# Tuning a Helical Minibinder Against a Bacterial HPr Domain

The surface covered by the binder was a mostly helical patch on a bacterial HPr domain-containing protein. It combined exposed methionines and other nonpolar side chains with a positively charged arginine and lysine. The binder was a miniprotein of 80 residues.

Target sequence: MVSLGNQDCVKSVIVANVYGLHARPAAEFVKLASKFESEILVRKDTLEVNGKSIMGVMMLAAERGSTIHIRARGTDAQQAVEALVRLVADGFGEAYS

Starting binder sequence: QSFLELIERRIDDDDPEMNRIIESILEAYLFYLGVEEVSERTIRRLIRRVRRLYRREGDLEAVFEQVAREARREYEAAQQ

Predicted structure:
Amino acid sequence: MVSLGNQDCVKSVIVANVYGLHARPAAEFVKLASKFESEILVRKDTLEVNGKSIMGVMMLAAERGSTIHIRARGTDAQQAVEALVRLVADGFGEAYS
Amino acid sequence: QSFLELIERRIDDDDPEMNRIIESILEAYLFYLGVEEVSERTIRRLIRRVRRLYRREGDLEAVFEQVAREARREYEAAQQ
């Protein structure tokens, strides 16, 4: 049975905050990703990780200026990608320097 | 995944670089659980706990999750 509500969305975003996806931003990313039902994958270069995994997101080691690709599959996939892209683009609320 | 393999291979190395890596990962899990401040003494204890538990369990992600939840329970108990 194919669900007509399932979507597969992907967007790219540049990591904007000075220190990148370090401990606190990684935790914030995973907290937000975990609120969505969709499967979330995050890719940097050739490495793709589970966006709902603290260990996974930490392993990306995404620094300021890095491009990451956020992909979601599920009924709320578009909302998930849009929210996560916004979080990353806003620099996780950290000061710019 | 060379970074994950590095951690697993060197988890028992008590050197400053490996200790900082383990601490950073612990901090991420602790931030996720709402535990934002822990003492240096506590962090060193948690690093030792991660190493001990990994030797028994062999699942690095599960070990970090368990250790962070143990620390959260201690933190919450101290807040009463």
């Amino acid at each position: 049975m194919v669900s007509l509500g399932n979507q597969d969305c992907v967007k790219s975003v540049i990591v904007a905050n000075v220190y990148g996806l370090h401990a606190r931003p990684a935790a914030e990313f995973v907290k937000l990703a975990s609120k969505f039902e969709s499967e979330i994958l995050v890719r940097k270069d050739t490495l793709e990780v589970n966006g709902k995994s603290i260990m996974g997101v930490m392993m990306l080691a995404a620094e300021r200026g890095s491009t990451i690709h956020i992909r979601a599959r599920g009924t709320d996939a578009q909302q998930a990608v849009e929210a996560l892209v916004r979080l990353v683009a806003d620099g996780f609320g950290e000061a710019y320097s | 995944q060379s970074f994950l393999e590095l951690i697993e291979r060197r988890i028992d190395d008590d050197d400053p670089e490996m200790n900082r890596i383990i601490e950073s990962i612990l901090e991420a899990y602790l931030f996720y659980l709402g535990v934002e401040e822990v003492s240096e003494r506590t962090i060193r204890r948690l690093i030792r706990r991660v190493r001990r538990l990994y030797r028994r369990e062999g699942d690095l992600e599960a070990v970090f999750e368990q250790v962070a939840r143990e620390a959260r329970r201690e933190y919450e108990a101290a807040q009463q």

One helical stretch of the target supplied Ala23, Arg24, Ala27, Val30, Lys31 and Ser34. Another supplied Ile54, Met55, Met58 and Met59, with Ser53 in the adjoining loop. The binder met this surface with helices 1, 2 and 4 and a loop.

All structures and binding effects described here were predicted by computation, and none is an experimental finding. Each variant was built from and compared with the baseline, meaning the best design up to that point. Mutations always refer to the binder.

## 1. Y29V and F31M

Introducing Y29V and F31M together in helix 2 caused a large predicted loss. In the starting binder, Tyr29 lay against the target's Ile54 and hydrogen-bonded to the backbone of Met55, while Phe31 covered the target's Ala23 and Arg24. The variant could not be placed reliably on the target. Valine is short and has no side-chain group for hydrogen bonding, which offered a possible explanation, but the two mutations were not separated.

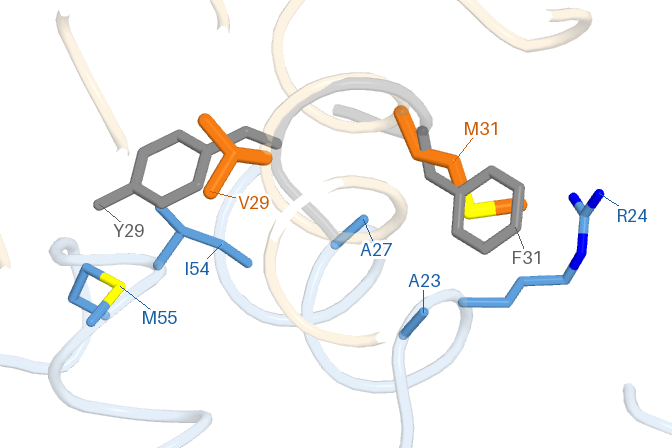
Y29V and F31M near the target's Ala23, Arg24, Ile54 and Met55, with old side chains in gray, new ones in orange and target residues in blue. Dashes in these pictures mark polar contacts in a single prediction; the discussion ignores those that don't recur across predictions.

## 2. F31E and Y32I

With F31E and Y32I, also in helix 2, the design ranked far lower. The binder's Glu31 gave up the phenylalanine's contacts with Ala23 and Arg24, touching the target's Ala27 instead. It formed a salt bridge with the target's Lys31 but also came close to the like-charged Glu28. Ile32 kept the tyrosine's partners, Val30, Lys31 and Ile54, and added Ala27. Charge repulsion and the removal of two aromatic rings may both have contributed.

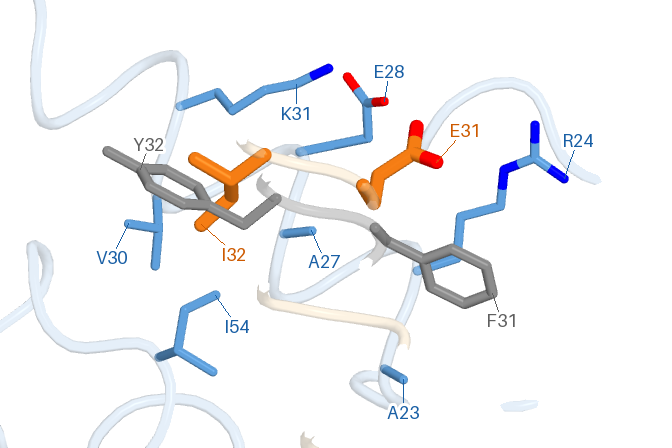
F31E and Y32I with the target's Ala23, Arg24, Ala27, Glu28, Val30, Lys31 and Ile54.

## 3. I25L and F31L

Computed binding went up when helix 2 received I25L and F31L. Where Ile25 had touched only the target's Met55, Leu25 also reached Met58. Leu31 preserved the packing on Ala23 and Arg24 and added a backbone hydrogen bond to the target's Lys31, and the binder's Glu27 came into contact with Ala23. The leucines apparently fitted the surface better while keeping it covered with nonpolar groups, although neither could be credited alone. This variant became the baseline.

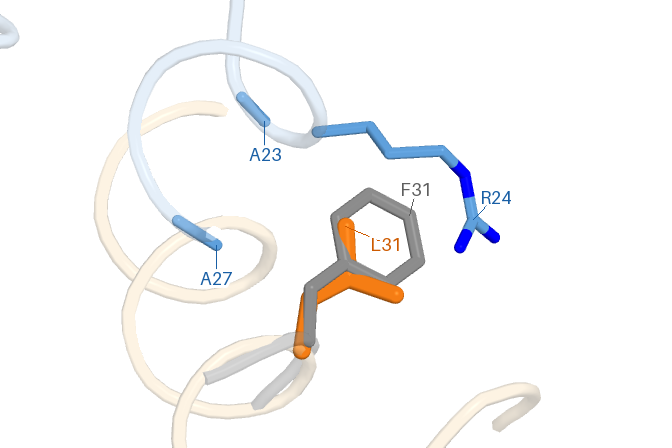
F31L beside the target's Ala23, Arg24 and Ala27.

## 4. L31Q

The single mutation L31Q in helix 2 ranked lower than the new baseline. Glutamine retained the contact with the target's Arg24 and the backbone hydrogen bond, but no longer touched Ala23. The binder also lost Glu27's contact with Ala23 and Glu36's salt bridge with Arg24. A polar amide was probably a poorer cover for the alanine's methyl group than leucine had been.

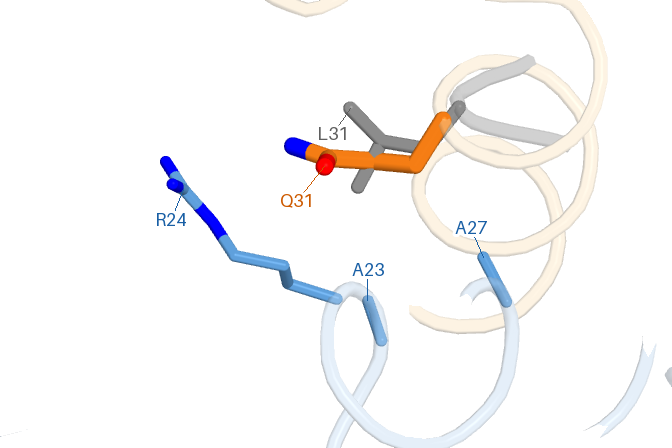
L31Q with the target's Ala23, Arg24 and Ala27.

## 5. F64E

F64E, in helix 4, sent computed binding sharply down. Phe64 had been one of several binder side chains gathered around the target's Met55, and with glutamate there, no dependable bound arrangement emerged. Methionine packs well against aromatic and aliphatic groups, whereas a carboxylate is costly to remove from water. The charge probably disrupted this nonpolar cluster.

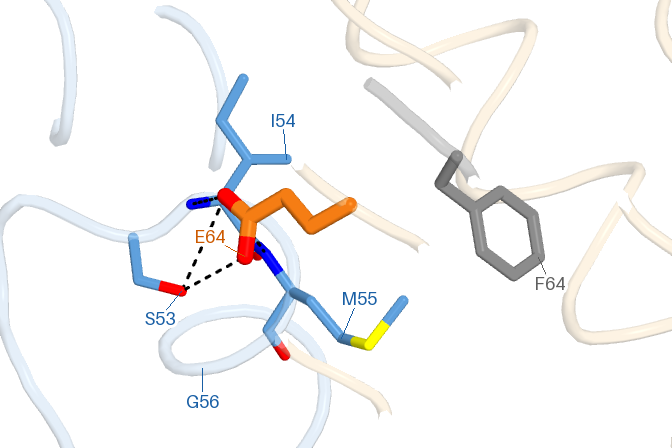
F64E near the target's Ser53, Ile54, Met55 and Gly56.

## 6. I7M

The helix 1 mutation I7M left the ranking essentially unchanged. Although Ile7 had touched the target's Met59 in the starting design, it made no persistent target contact in the current baseline, and neither did methionine. The swap apparently had little to disturb, and Ile7 was retained.

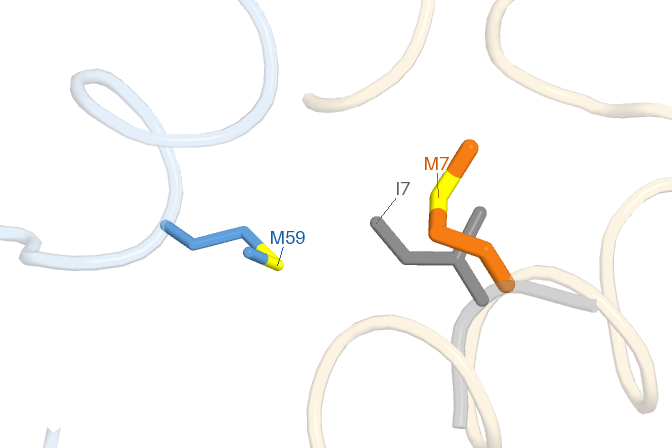
I7M and the target's Met59.

## 7. E27D

Shortening a helix 2 side chain with E27D brought neither a predicted gain nor a loss. Glu27 had rested on the target's Ala23, which aspartate only grazed. The charge was conserved, and the weakened contact seemed to matter little. The baseline kept glutamate.

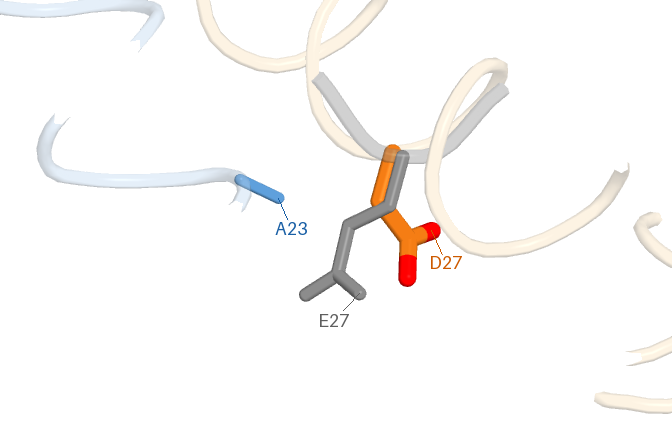
E27D next to the target's Ala23.

## 8. Y29E

A large predicted loss followed Y29E in helix 2. Glutamate still touched the target's Ile54, but the tyrosine's hydrogen bond to the Met55 backbone was gone. The binder's Leu4 and Leu25 also lost their contacts with Met55. Replacing the ring with a shorter, charged group thus appeared to loosen the surrounding packing as well as remove a polar anchor.

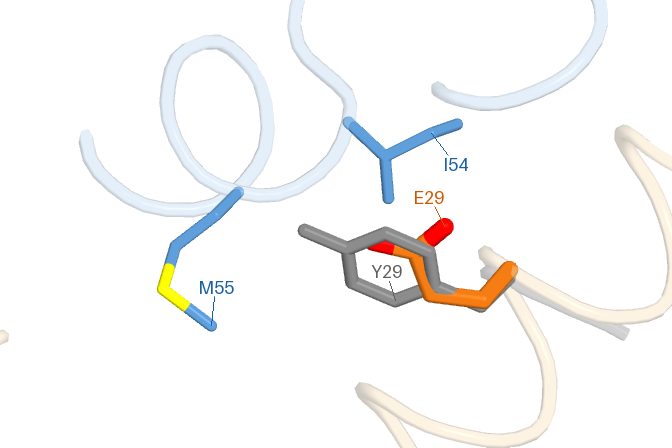
Y29E with the target's Ile54 and Met55.

## 9. E61A

The variant carrying E61A in helix 4 ranked about level with the baseline. Alanine preserved the contact with the target's Met55 but gave up the glutamate's hydrogen bond to Ser53, while the binder's Ile7 regained contact with Met59. Either the hydrogen bond was worth little, as is common when water competes for both partners, or the added packing offset its loss. The mutation was not carried forward.

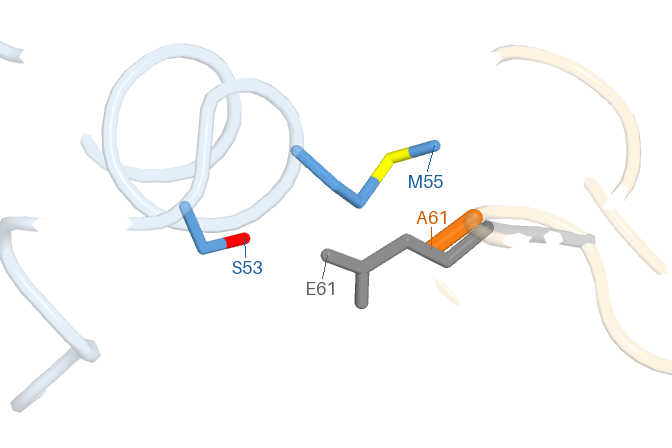
E61A beside the target's Ser53 and Met55.

## 10. F3W

Enlarging a helix 1 aromatic with F3W made no appreciable difference to computed binding. Phe3 had touched the target's Met59, and tryptophan spread further, onto Leu47, Met55 and Gly56. At the same time, the binder's Leu4 lost contact with Met55. The larger ring may have traded one source of packing for another, and the baseline stayed as it was.

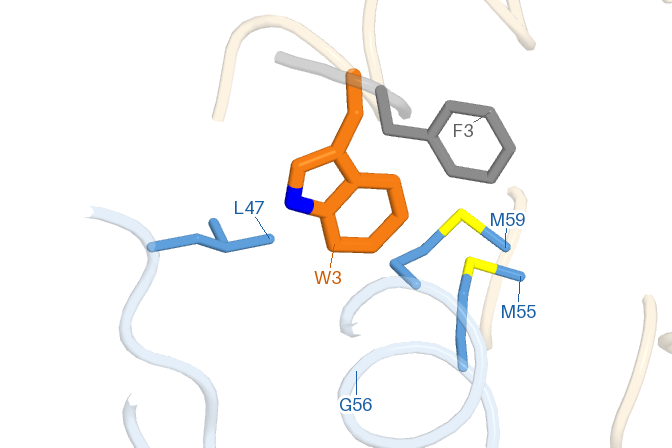
F3W with the target's Leu47, Met55, Gly56 and Met59.

## 11. Y29W

With Y29W in helix 2, computed binding went down. Tryptophan maintained the packing against the target's Ile54 but did not reproduce the hydrogen bond to the Met55 backbone. The loss was milder than with glutamate, suggesting that an aromatic ring supplied part of what this position needed. Tyrosine's shape and hydroxyl group probably supplied the rest.

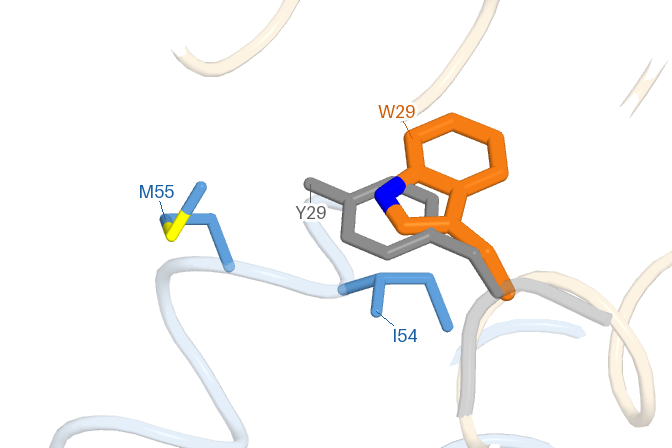
Y29W against the target's Ile54 and Met55.

## 12. L25W and A28G

The helix 2 pair L25W and A28G ranked lower. Trp25 added the target's Met59 to the leucine's contacts with Met55 and Met58. Ala28 had fitted against Ala23 and Met58, whereas glycine merely brushed these residues, Ala27 and Ile54. The binder also lost Leu4's contact with Met55 and Leu31's backbone hydrogen bond. Crowding by tryptophan, the missing methyl group and glycine's poor helix propensity were all plausible causes.

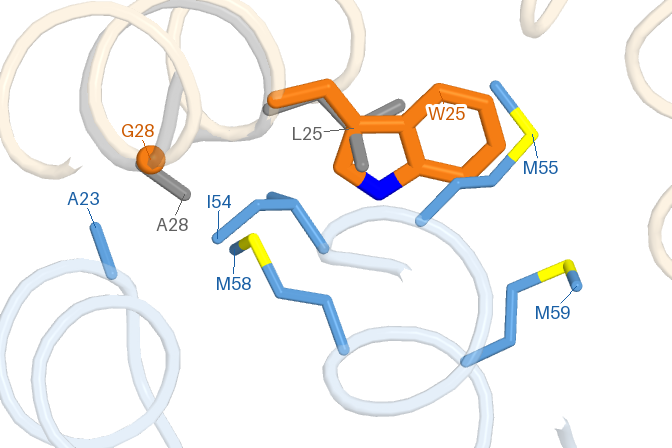
L25W and A28G among the target's Ala23, Ile54, Met55, Met58 and Met59.

## 13. L4Y

Computed binding held steady with L4Y in helix 1. Tyrosine kept the leucine's contact with the target's Met55 and extended to Met59. The position evidently had room for a ring, but touching more of the target did not raise the ranking. Leu4 remained in the baseline.

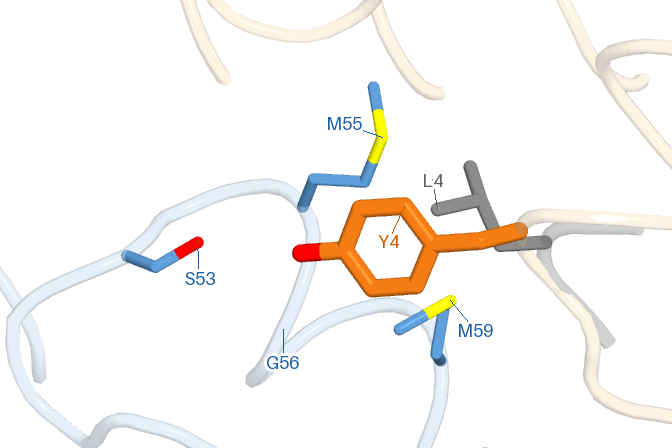
L4Y near the target's Ser53, Met55, Gly56 and Met59.

## 14. A28I and F64Q

Combining A28I in helix 2 with F64Q in helix 4 dropped the design far down the ranking. The original residues had packed against the target's Ala23 and Met58, and against Met55, respectively. No trustworthy complex was obtained for the variant. Isoleucine may have overfilled a space suited to alanine, and glutamine put a polar group into the cluster around Met55. Either could have been enough.

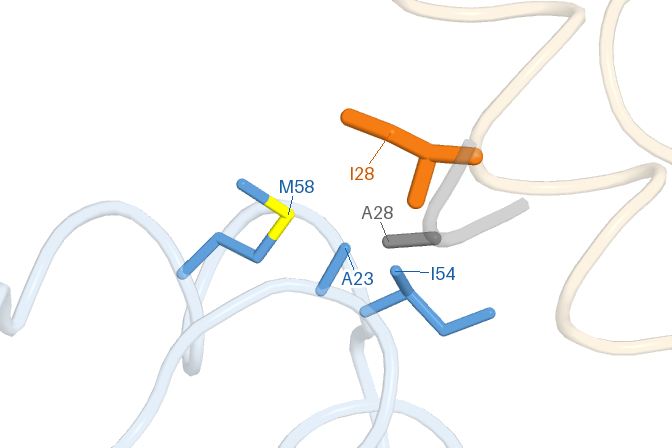
A28I with the target's Ala23, Ile54 and Met58.

## 15. F3V and L60M

F3V in helix 1 and L60M in helix 4 together produced no clear change in rank. Val3 still touched the target's Met59, Met60 still touched Met55, and the binder's Ile7 picked up Met59. Both mutations preserved nonpolar character, which may explain why the pair was tolerated. Neither was adopted.

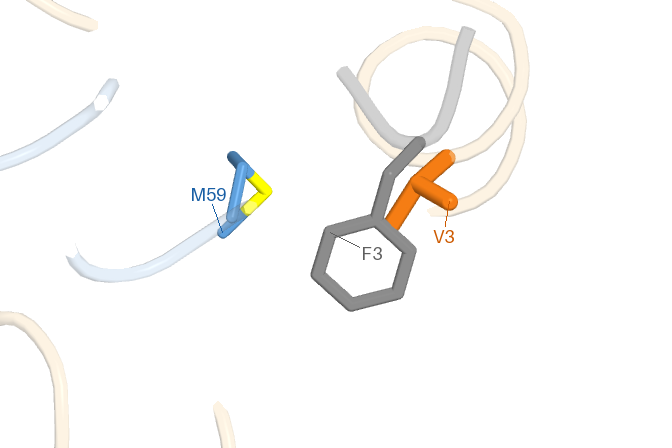
F3V beside the target's Met59.

## 16. Y29I and Y32A

Replacing two helix 2 tyrosines through Y29I and Y32A led to a steep predicted loss. Tyr29 had provided packing on the target's Ile54 and the hydrogen bond to the Met55 backbone, while Tyr32 had spanned Val30, Lys31 and Ile54. Without them, the binder's position on the target was uncertain. The result agreed with the sensitivity already seen at position 29, but did not establish how much Tyr32 contributed on its own.

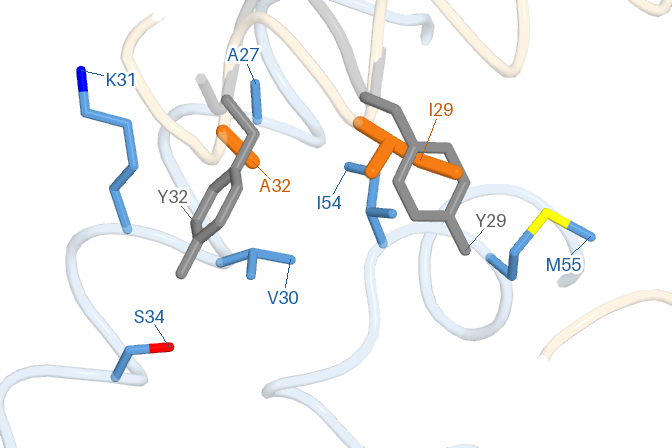
Y29I and Y32A with the target's Val30, Lys31, Ser34, Ile54 and Met55.

## 17. E36Y and F64L

The design ranked about the same with E36Y in the loop and F64L in helix 4. Tyr36 exchanged the glutamate's salt bridge with the target's Arg24 for a hydrogen bond to the target's Lys31. Leu64 made only glancing contact with Met55, and the binder's Ile7 gained contact with Met59. Compared with glutamate, leucine at position 64 seemed acceptable, probably because it was nonpolar, though compensation by Tyr36 could not be excluded. The baseline was retained.

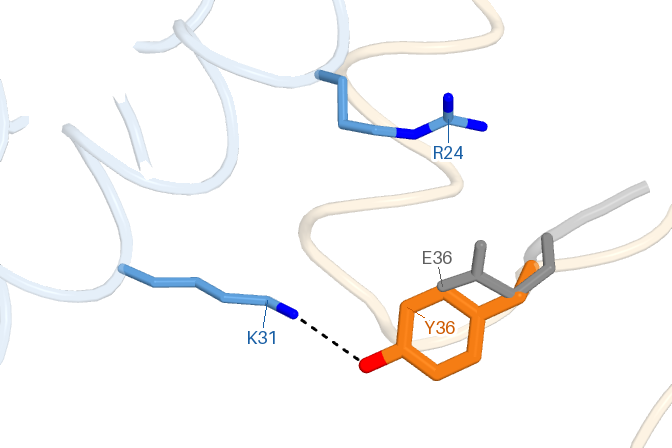
E36Y with the target's Arg24 and Lys31.

## 18. L31R

L31R in helix 2 gave a predicted loss. Like glutamine, arginine kept the contact with the target's Arg24 and the backbone hydrogen bond to its Lys31, but left Ala23. The binder's Glu36 again lost its salt bridge. The shared pattern suggested a preference for a nonpolar side chain here, and a positive charge beside Arg24 may have been an additional burden.

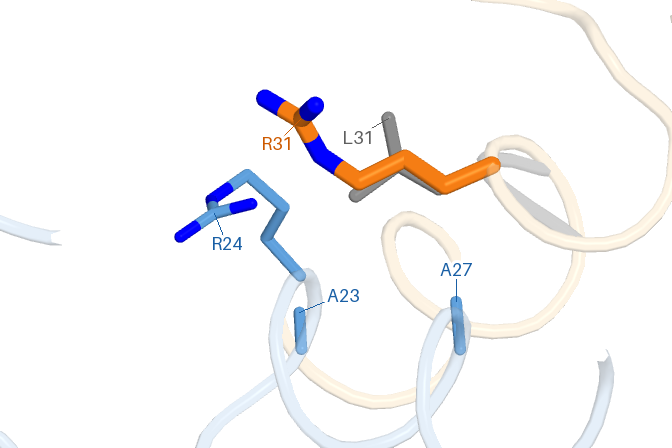
L31R near the target's Ala23, Arg24 and Ala27.

## 19. F3L

With F3L in helix 1, the variant ranked higher. Leucine preserved the phenylalanine's contact with the target's Met59, and the binder's Ile7 also settled against that methionine. The Ile7 contact had appeared in several variants without any gain, so the contacts alone did not explain the result. Leucine may have fitted Met59 better than the rings or the shorter valine. This variant became the baseline.

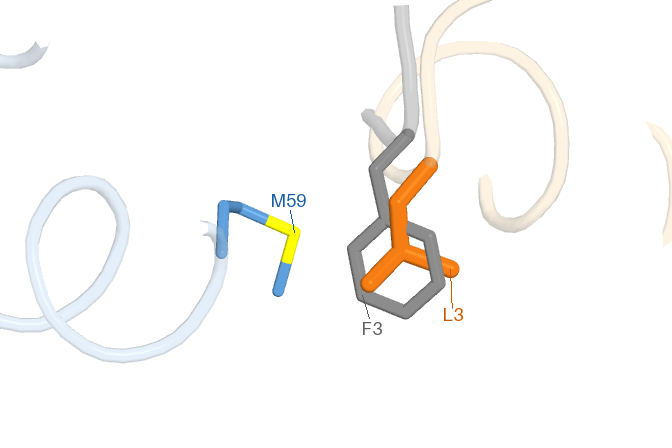
F3L against the target's Met59.

## What the Target Asked of a Binder

The best design overall carried F3L, I25L and F31L. It ranked far higher than the starting binder, and its interface was predicted with confidence.

Final binder sequence: QSLLELIERRIDDDDPEMNRIIESLLEAYLLYLGVEEVSERTIRRLIRRVRRLYRREGDLEAVFEQVAREARREYEAAQQ

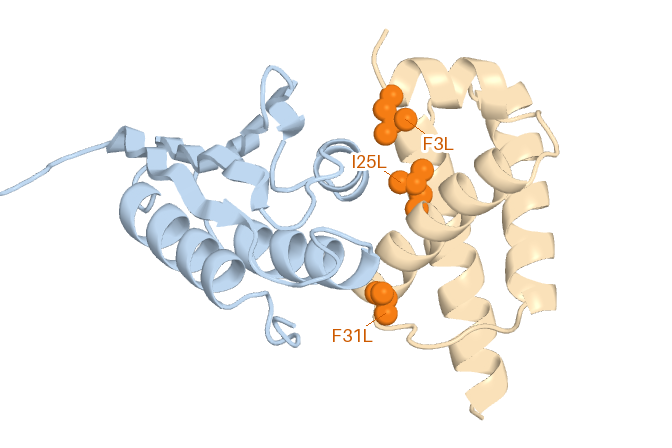
The whole final complex, with the target in pale blue, the binder in pale orange and the side chains that differ from the start as orange spheres.

The predictions favored a nonpolar enclosure for the target's methionines. The binder's Leu4, Leu25, Tyr29, Leu60 and Phe64 surrounded Met55, while Leu3, Ile7 and Leu25 covered Met59. Tyrosine was preferred at position 29, where it combined packing on Ile54 with a hydrogen bond to the target's backbone. Position 64 appeared to need a hydrophobic side chain, and leucine ranked best at position 3.

Toward the target's other helical stretch, the favored arrangement placed the binder's Leu31 over Ala23 and Arg24, its small Ala28 against Ala23 and Met58, and its Tyr32 across Val30, Lys31 and Ile54. The evidence for positions 25, 28 and 32 came only from paired mutations and was therefore less certain. The polar contacts of the binder's Glu36 and Glu61 appeared replaceable.

The predictions argued against replacing Tyr29 and against charged or strongly polar side chains at binder positions 31 and 64. They also offered no reward for bulk alone: larger rings at positions 3 and 4 reached more of the target without raising computed binding, whereas every mutation carried forward introduced a medium-sized, nonpolar leucine.